Nanobody substitutions against a sensor histidine kinase

A glutamate sits on a helix of the target, a sensor histidine kinase from an unclassified Streptomyces, at a site that also includes loops and strands.

Target sequence: MHDFVAHDISGIVVQAQAARFVAATDPAHAVLALERIEKAGLSALAAMDRTVRMLHGPEAAATEPLPDVSQLHLLVENFTVAGATEAHLDLPHPVTERLSREAGSVAYRIVVEGLTNIRRHAPDASRATVAFTPTATTVEIRITNDRGAGPSARRAPRSGGLGLPALTEHAQALGGTLAAGPHGDGGWQLTAVLPAAPPKEKSP

Starting nanobody: QVQLVESGGGLVRTGGSLRLSCAASGSSLSLLSFKWYRQAPGLQREWIATIYSNGRVSYASSVEGRFTGSRENEETVYLYLNNLEPEDTAVYYCEVIVLRTGESYWGQGTQVTVSS

All structures and binding effects here come from computation, not experiment. Numbering is sequential along each chain rather than by an antibody scheme, and every substitution is in the nanobody.

The starting design has no reliable modelled pose. What do S to G at position 58 and Y to N at position 59 do in CDR2?

Result: The pair is predicted to strengthen binding and becomes the best design so far. G58 grazes target E86, and the N59 backbone hydrogen-bonds to target R127. Glycine's flexibility may help, but neither substitution is tested alone.

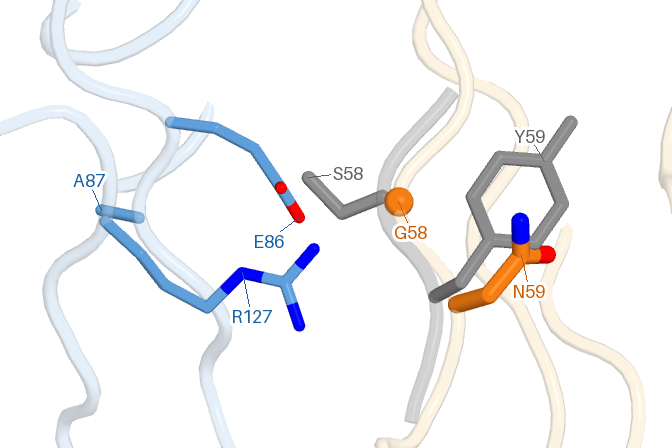
Y to N at position 59 and S to G at position 58, with old side chains gray, new ones orange, and target E86, A87 and R127 blue. Each close-up shows one of several predicted models, with close polar atoms joined by dashes; the text goes by what most predictions agree on, which may be fewer bonds.

L29 in CDR1 has no stable contact, while S53 in CDR2 hydrogen-bonds to target E77 through backbone and side chain. How do L to F at position 29 and S to T at position 53 fare?

Result: They are expected to hurt greatly and are dropped. No reliable pose remains, and since threonine keeps the hydroxyl, the contacts offer no explanation.

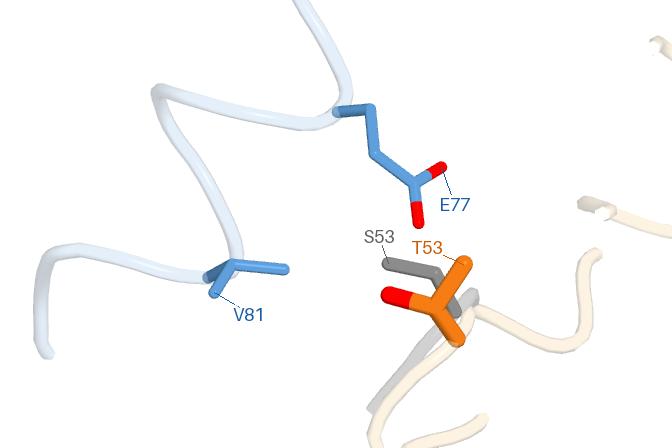
S to T at position 53, near target E77 and V81.

K35 hydrogen-bonds to the target's L89 backbone. In CDR3, I97 and L99 rest against target H73, with L99 also reaching target L74 and E77. What about K to L at position 35, I to T at position 97 and L to F at position 99?

Result: The variant is predicted to be strongly deleterious. Losing lysine's hydrogen bond or reshaping the nonpolar contacts could be responsible.

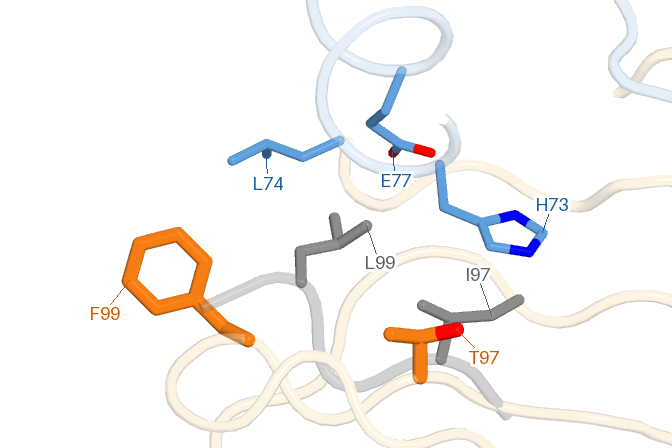
L to F at position 99 and I to T at position 97, near target H73, L74 and E77.

L29 makes no lasting contact, and the N59 backbone bonds to target R127. What follows from L to F at position 29 with N to Y at position 59?

Result: Binding is predicted to weaken sharply. Tyrosine could offer the same backbone bond, so the cause is unclear.

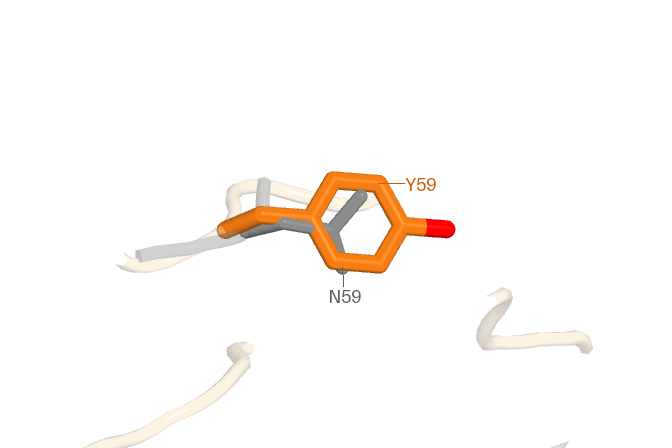
N to Y at position 59.

Neither S28 nor L29 consistently touches the target. Do S to T at position 28 and L to F at position 29 matter?

Result: They are expected to hurt badly. All three variants with F29 so far lose their pose, perhaps through a change in CDR1 shape in this background.

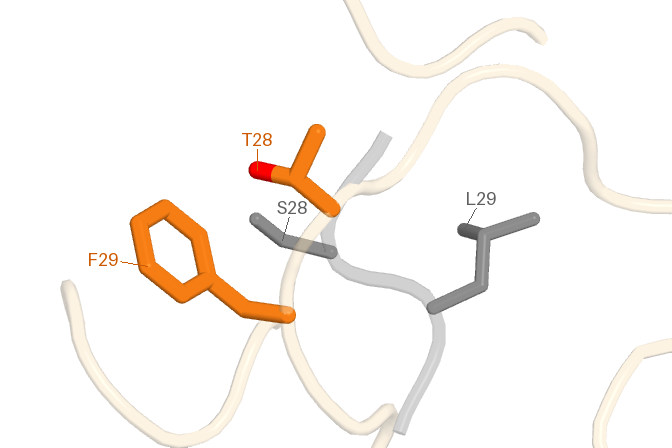
L to F at position 29 and S to T at position 28.

S53 bonds to target E77, and N54 lies against target V81. What is the effect of S to Q at position 53 and N to E at position 54?

Result: The pair is predicted to be highly deleterious. Glutamine may be too long to bond as serine does, and the new glutamate may repel target E77.

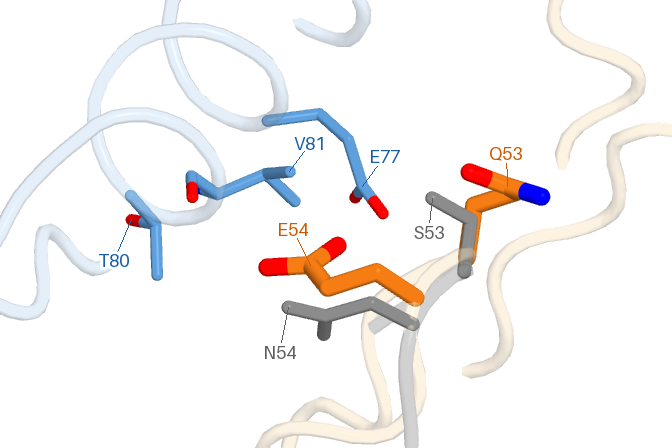
S to Q at position 53 and N to E at position 54, near target E77, T80 and V81.

With N54 against target V81 and N59 bonded to target R127, how do N to R at position 54 and N to Q at position 59 fare?

Result: They are predicted to be beneficial and are carried forward. Both contacts persist. Arginine may complement the negative charge of nearby target E77, though its contribution is not isolated.

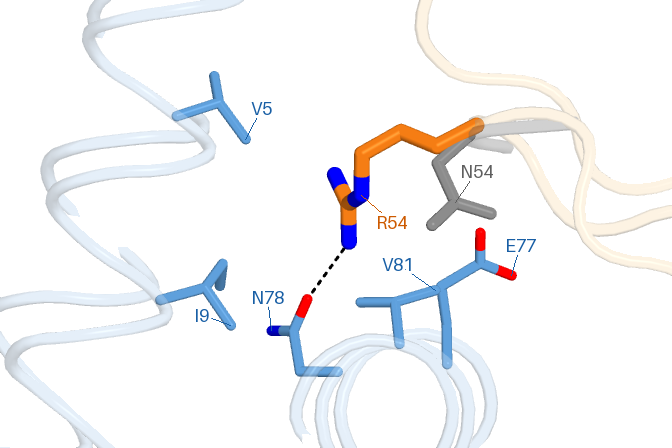
N to R at position 54, near target E77, N78 and V81.

S28 has no stable contact. Y52 lies against target E77, T80 and E86, hydrogen-bonding to the target's E86 side chain and A87 backbone. What do S to A at position 28 and Y to N at position 52 do?

Result: They are predicted to weaken binding greatly. Asparagine probably cannot span helix and strand as tyrosine does.

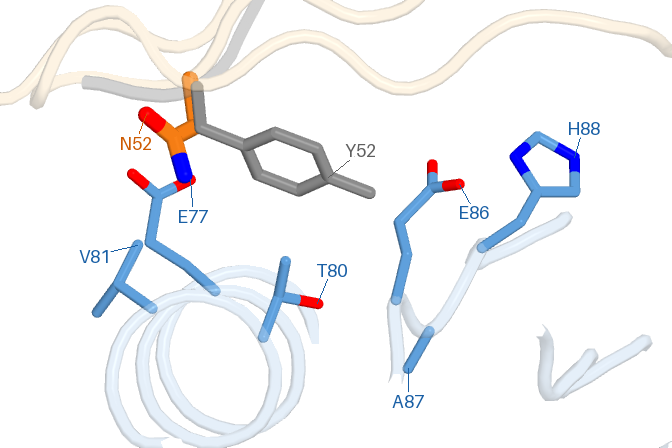
Y to N at position 52, near target E77, T80, E86 and A87.

K35 bonds to the target's L89 backbone. R56 bonds to the backbone of target T80, G83 and A84 and leans on target T80 and E86. What about K to N at position 35 and R to N at position 56?

Result: This is expected to hurt severely. Short, neutral asparagines likely cannot reach those backbone oxygens.

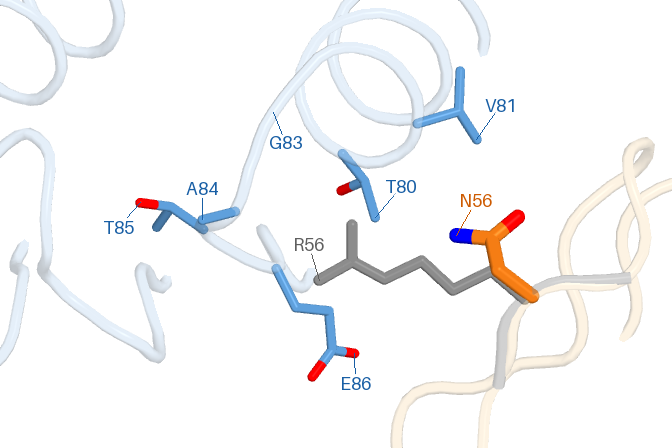
R to N at position 56, near target T80, G83, A84 and E86.

L31 lacks a lasting contact, R54 meets target V81, and R56 holds the target loop around G83. How do L to W at position 31, R to V at position 54 and R to Q at position 56 fare?

Result: The variant is predicted to be strongly deleterious. Removing positive charges near target E77 and E86 is a plausible cause, though the bulky tryptophan may contribute.

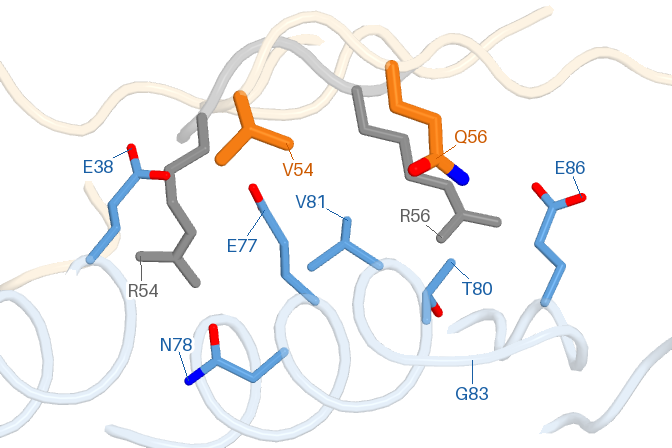
R to Q at position 56 and R to V at position 54, near target E77, V81, G83 and E86.

S53 bonds to target E77, and the Q59 backbone to target R127. What follows from S to T at position 53 with Q to Y at position 59?

Result: The pair is expected to help and joins the best design so far. The pose shifts, the hydrogen bonds persist, and T53 adds packing against target E77, plausibly through its methyl group. Both residues fare poorly in earlier variants containing F29 and N54, so context appears to matter.

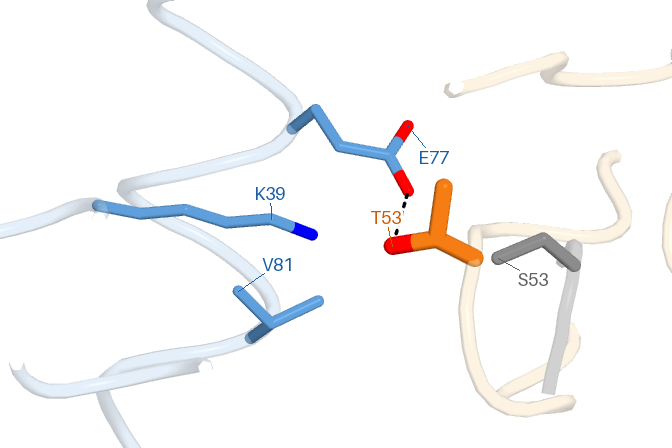
S to T at position 53, near target K39, E77 and V81.

T53 engages target E77, R56 holds the target loop, and G102 grazes target S70 and H73. What do T to A at position 53, R to H at position 56 and G to E at position 102 do?

Result: Binding is predicted to weaken sharply. Alanine lacks the hydroxyl and histidine lacks arginine's reach, so hydrogen bonds are probably lost.

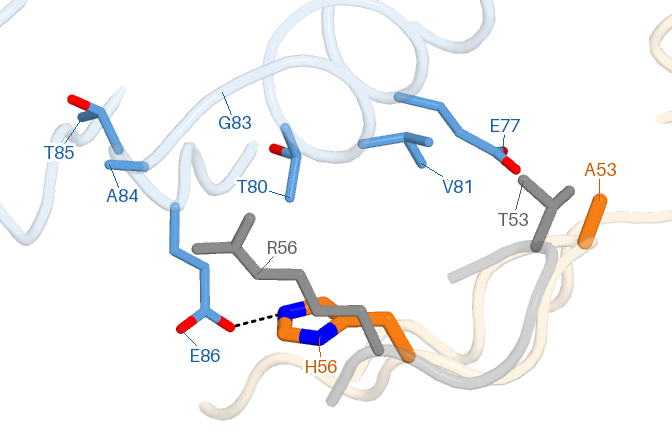
R to H at position 56 and T to A at position 53, near target E77, T80, G83 and A84.

T50 brushes target H88, Y52 bonds to target E86 and A87, and L99 lies on the target helix. What about T to K at position 50, Y to F at position 52 and L to N at position 99?

Result: They are expected to hurt greatly. The missing tyrosine hydroxyl, lost leucine packing or crowding by lysine could each play a part.

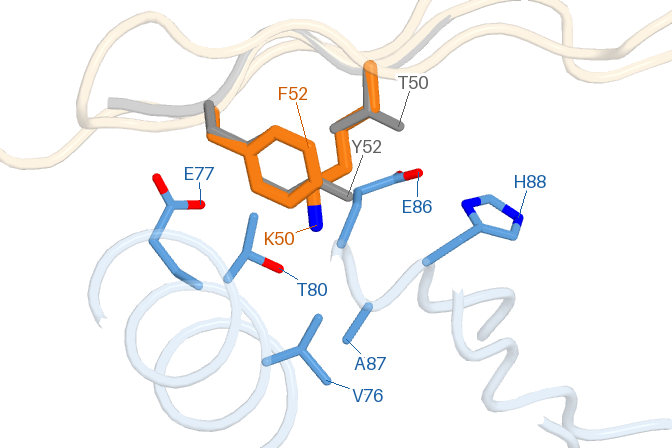
Y to F at position 52 and T to K at position 50, near target E86, A87 and H88.

R54 now has no stable contact, while I97 and L99 both meet target H73. How do R to E at position 54, I to V at position 97 and L to M at position 99 fare?

Result: The variant is predicted to be highly deleterious. Glutamate at position 54 again accompanies a loss, suggesting charge repulsion, but the CDR3 fit may also suffer.

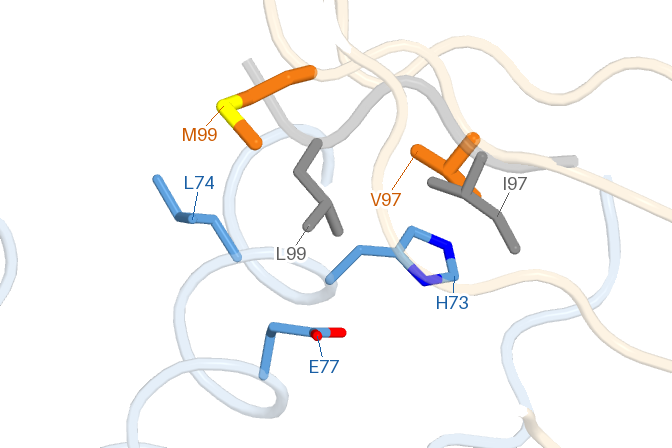
L to M at position 99 and I to V at position 97, near target H73, L74 and E77.

Neither L29 nor L32 consistently touches the target. Do L to F at position 29 and L to F at position 32 matter?

Result: They are predicted to strengthen binding and are kept. Neither gains a lasting contact, so the interface does not explain why. F32 or the intervening CDR2 substitutions may let the loop accommodate F29.

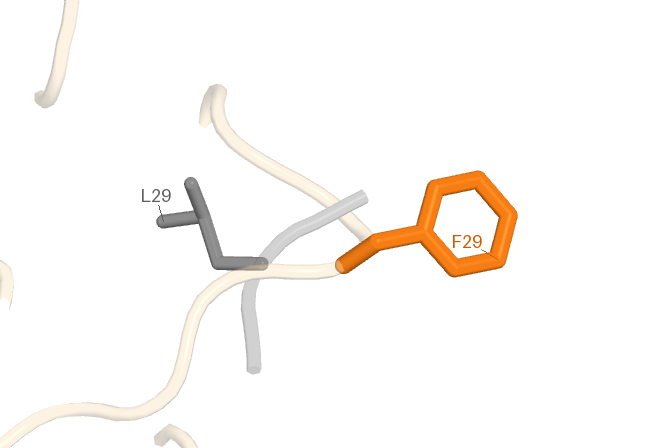
L to F at position 29.

F29 has no stable contact, T101 brushes target S70, and S104 grazes target H93. What follows from F to V at position 29, T to K at position 101 and S to R at position 104?

Result: The set is predicted to be beneficial and is carried forward. Contacts at positions 29 and 101 are unchanged, but R104 lies against target H73 and H93 and hydrogen-bonds to the target's L91 backbone. Its reach may contribute, though no variant isolates it.

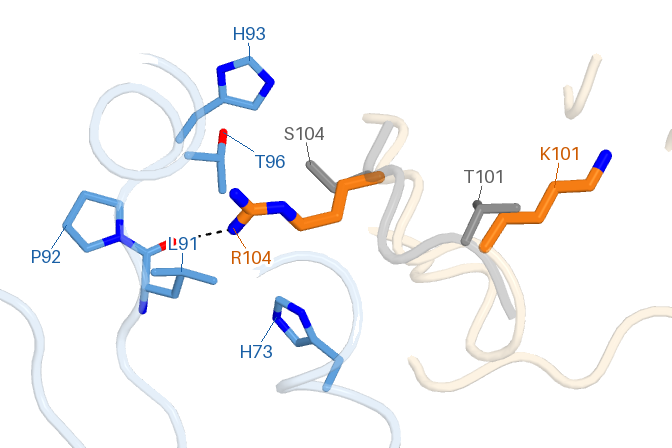
S to R at position 104 and T to K at position 101, near target H73, L91 and H93.

I97 rests on target H73, and G102 brushes target S70. What do I to K at position 97 and G to L at position 102 do?

Result: They are predicted to weaken binding greatly. Lysine may put charge into a packed spot, and leucine may strain the CDR3 turn.

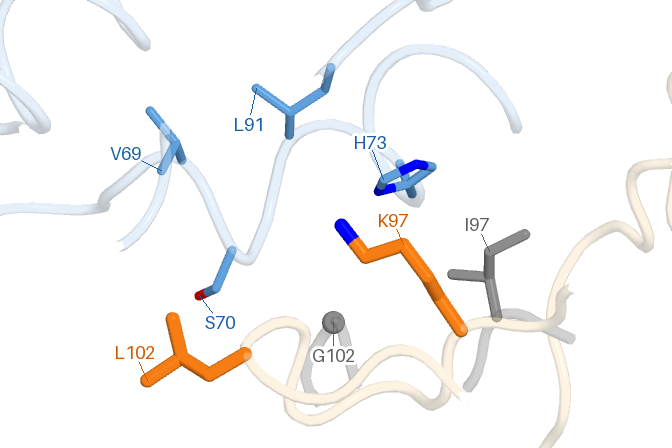
I to K at position 97 and G to L at position 102, near target S70, H73 and L91.

The best design overall differs from the start by V29, F32, T53, R54, G58, K101 and R104. It has a confidently modelled interface and is predicted to bind far better.

Final nanobody: QVQLVESGGGLVRTGGSLRLSCAASGSSVSLFSFKWYRQAPGLQREWIATIYTRGRVGYASSVEGRFTGSRENEETVYLYLNNLEPEDTAVYYCEVIVLRKGERYWGQGTQVTVSS

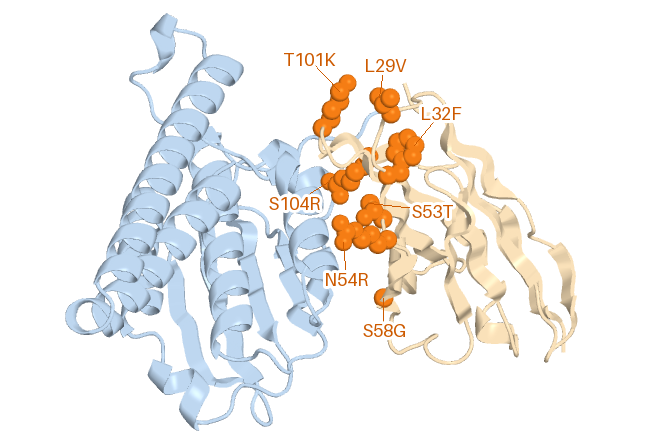
The final complex, with the target pale blue, the nanobody pale orange and side chains that differ from the start as orange spheres.

The predictions favor small hydroxyl side chains at nanobody positions 33 and 53 to hydrogen-bond with target E77, and tyrosine at position 52 to bridge helix and strand. They favor long, positive side chains at positions 35, 56 and 104, which reach exposed target backbone. Nanobody I97 and L99 supply aliphatic packing around target H73, framework W47 covers target H88, and position 59 meets target R127 through its backbone, accepting several side chains.

The predictions disfavor glutamate at position 54, shorter side chains at positions 35, 52 and 56, and polar ones at positions 97 and 99. Each of these lessons comes from combined substitutions, and as position 29 shows, the same residue can fare differently in another background.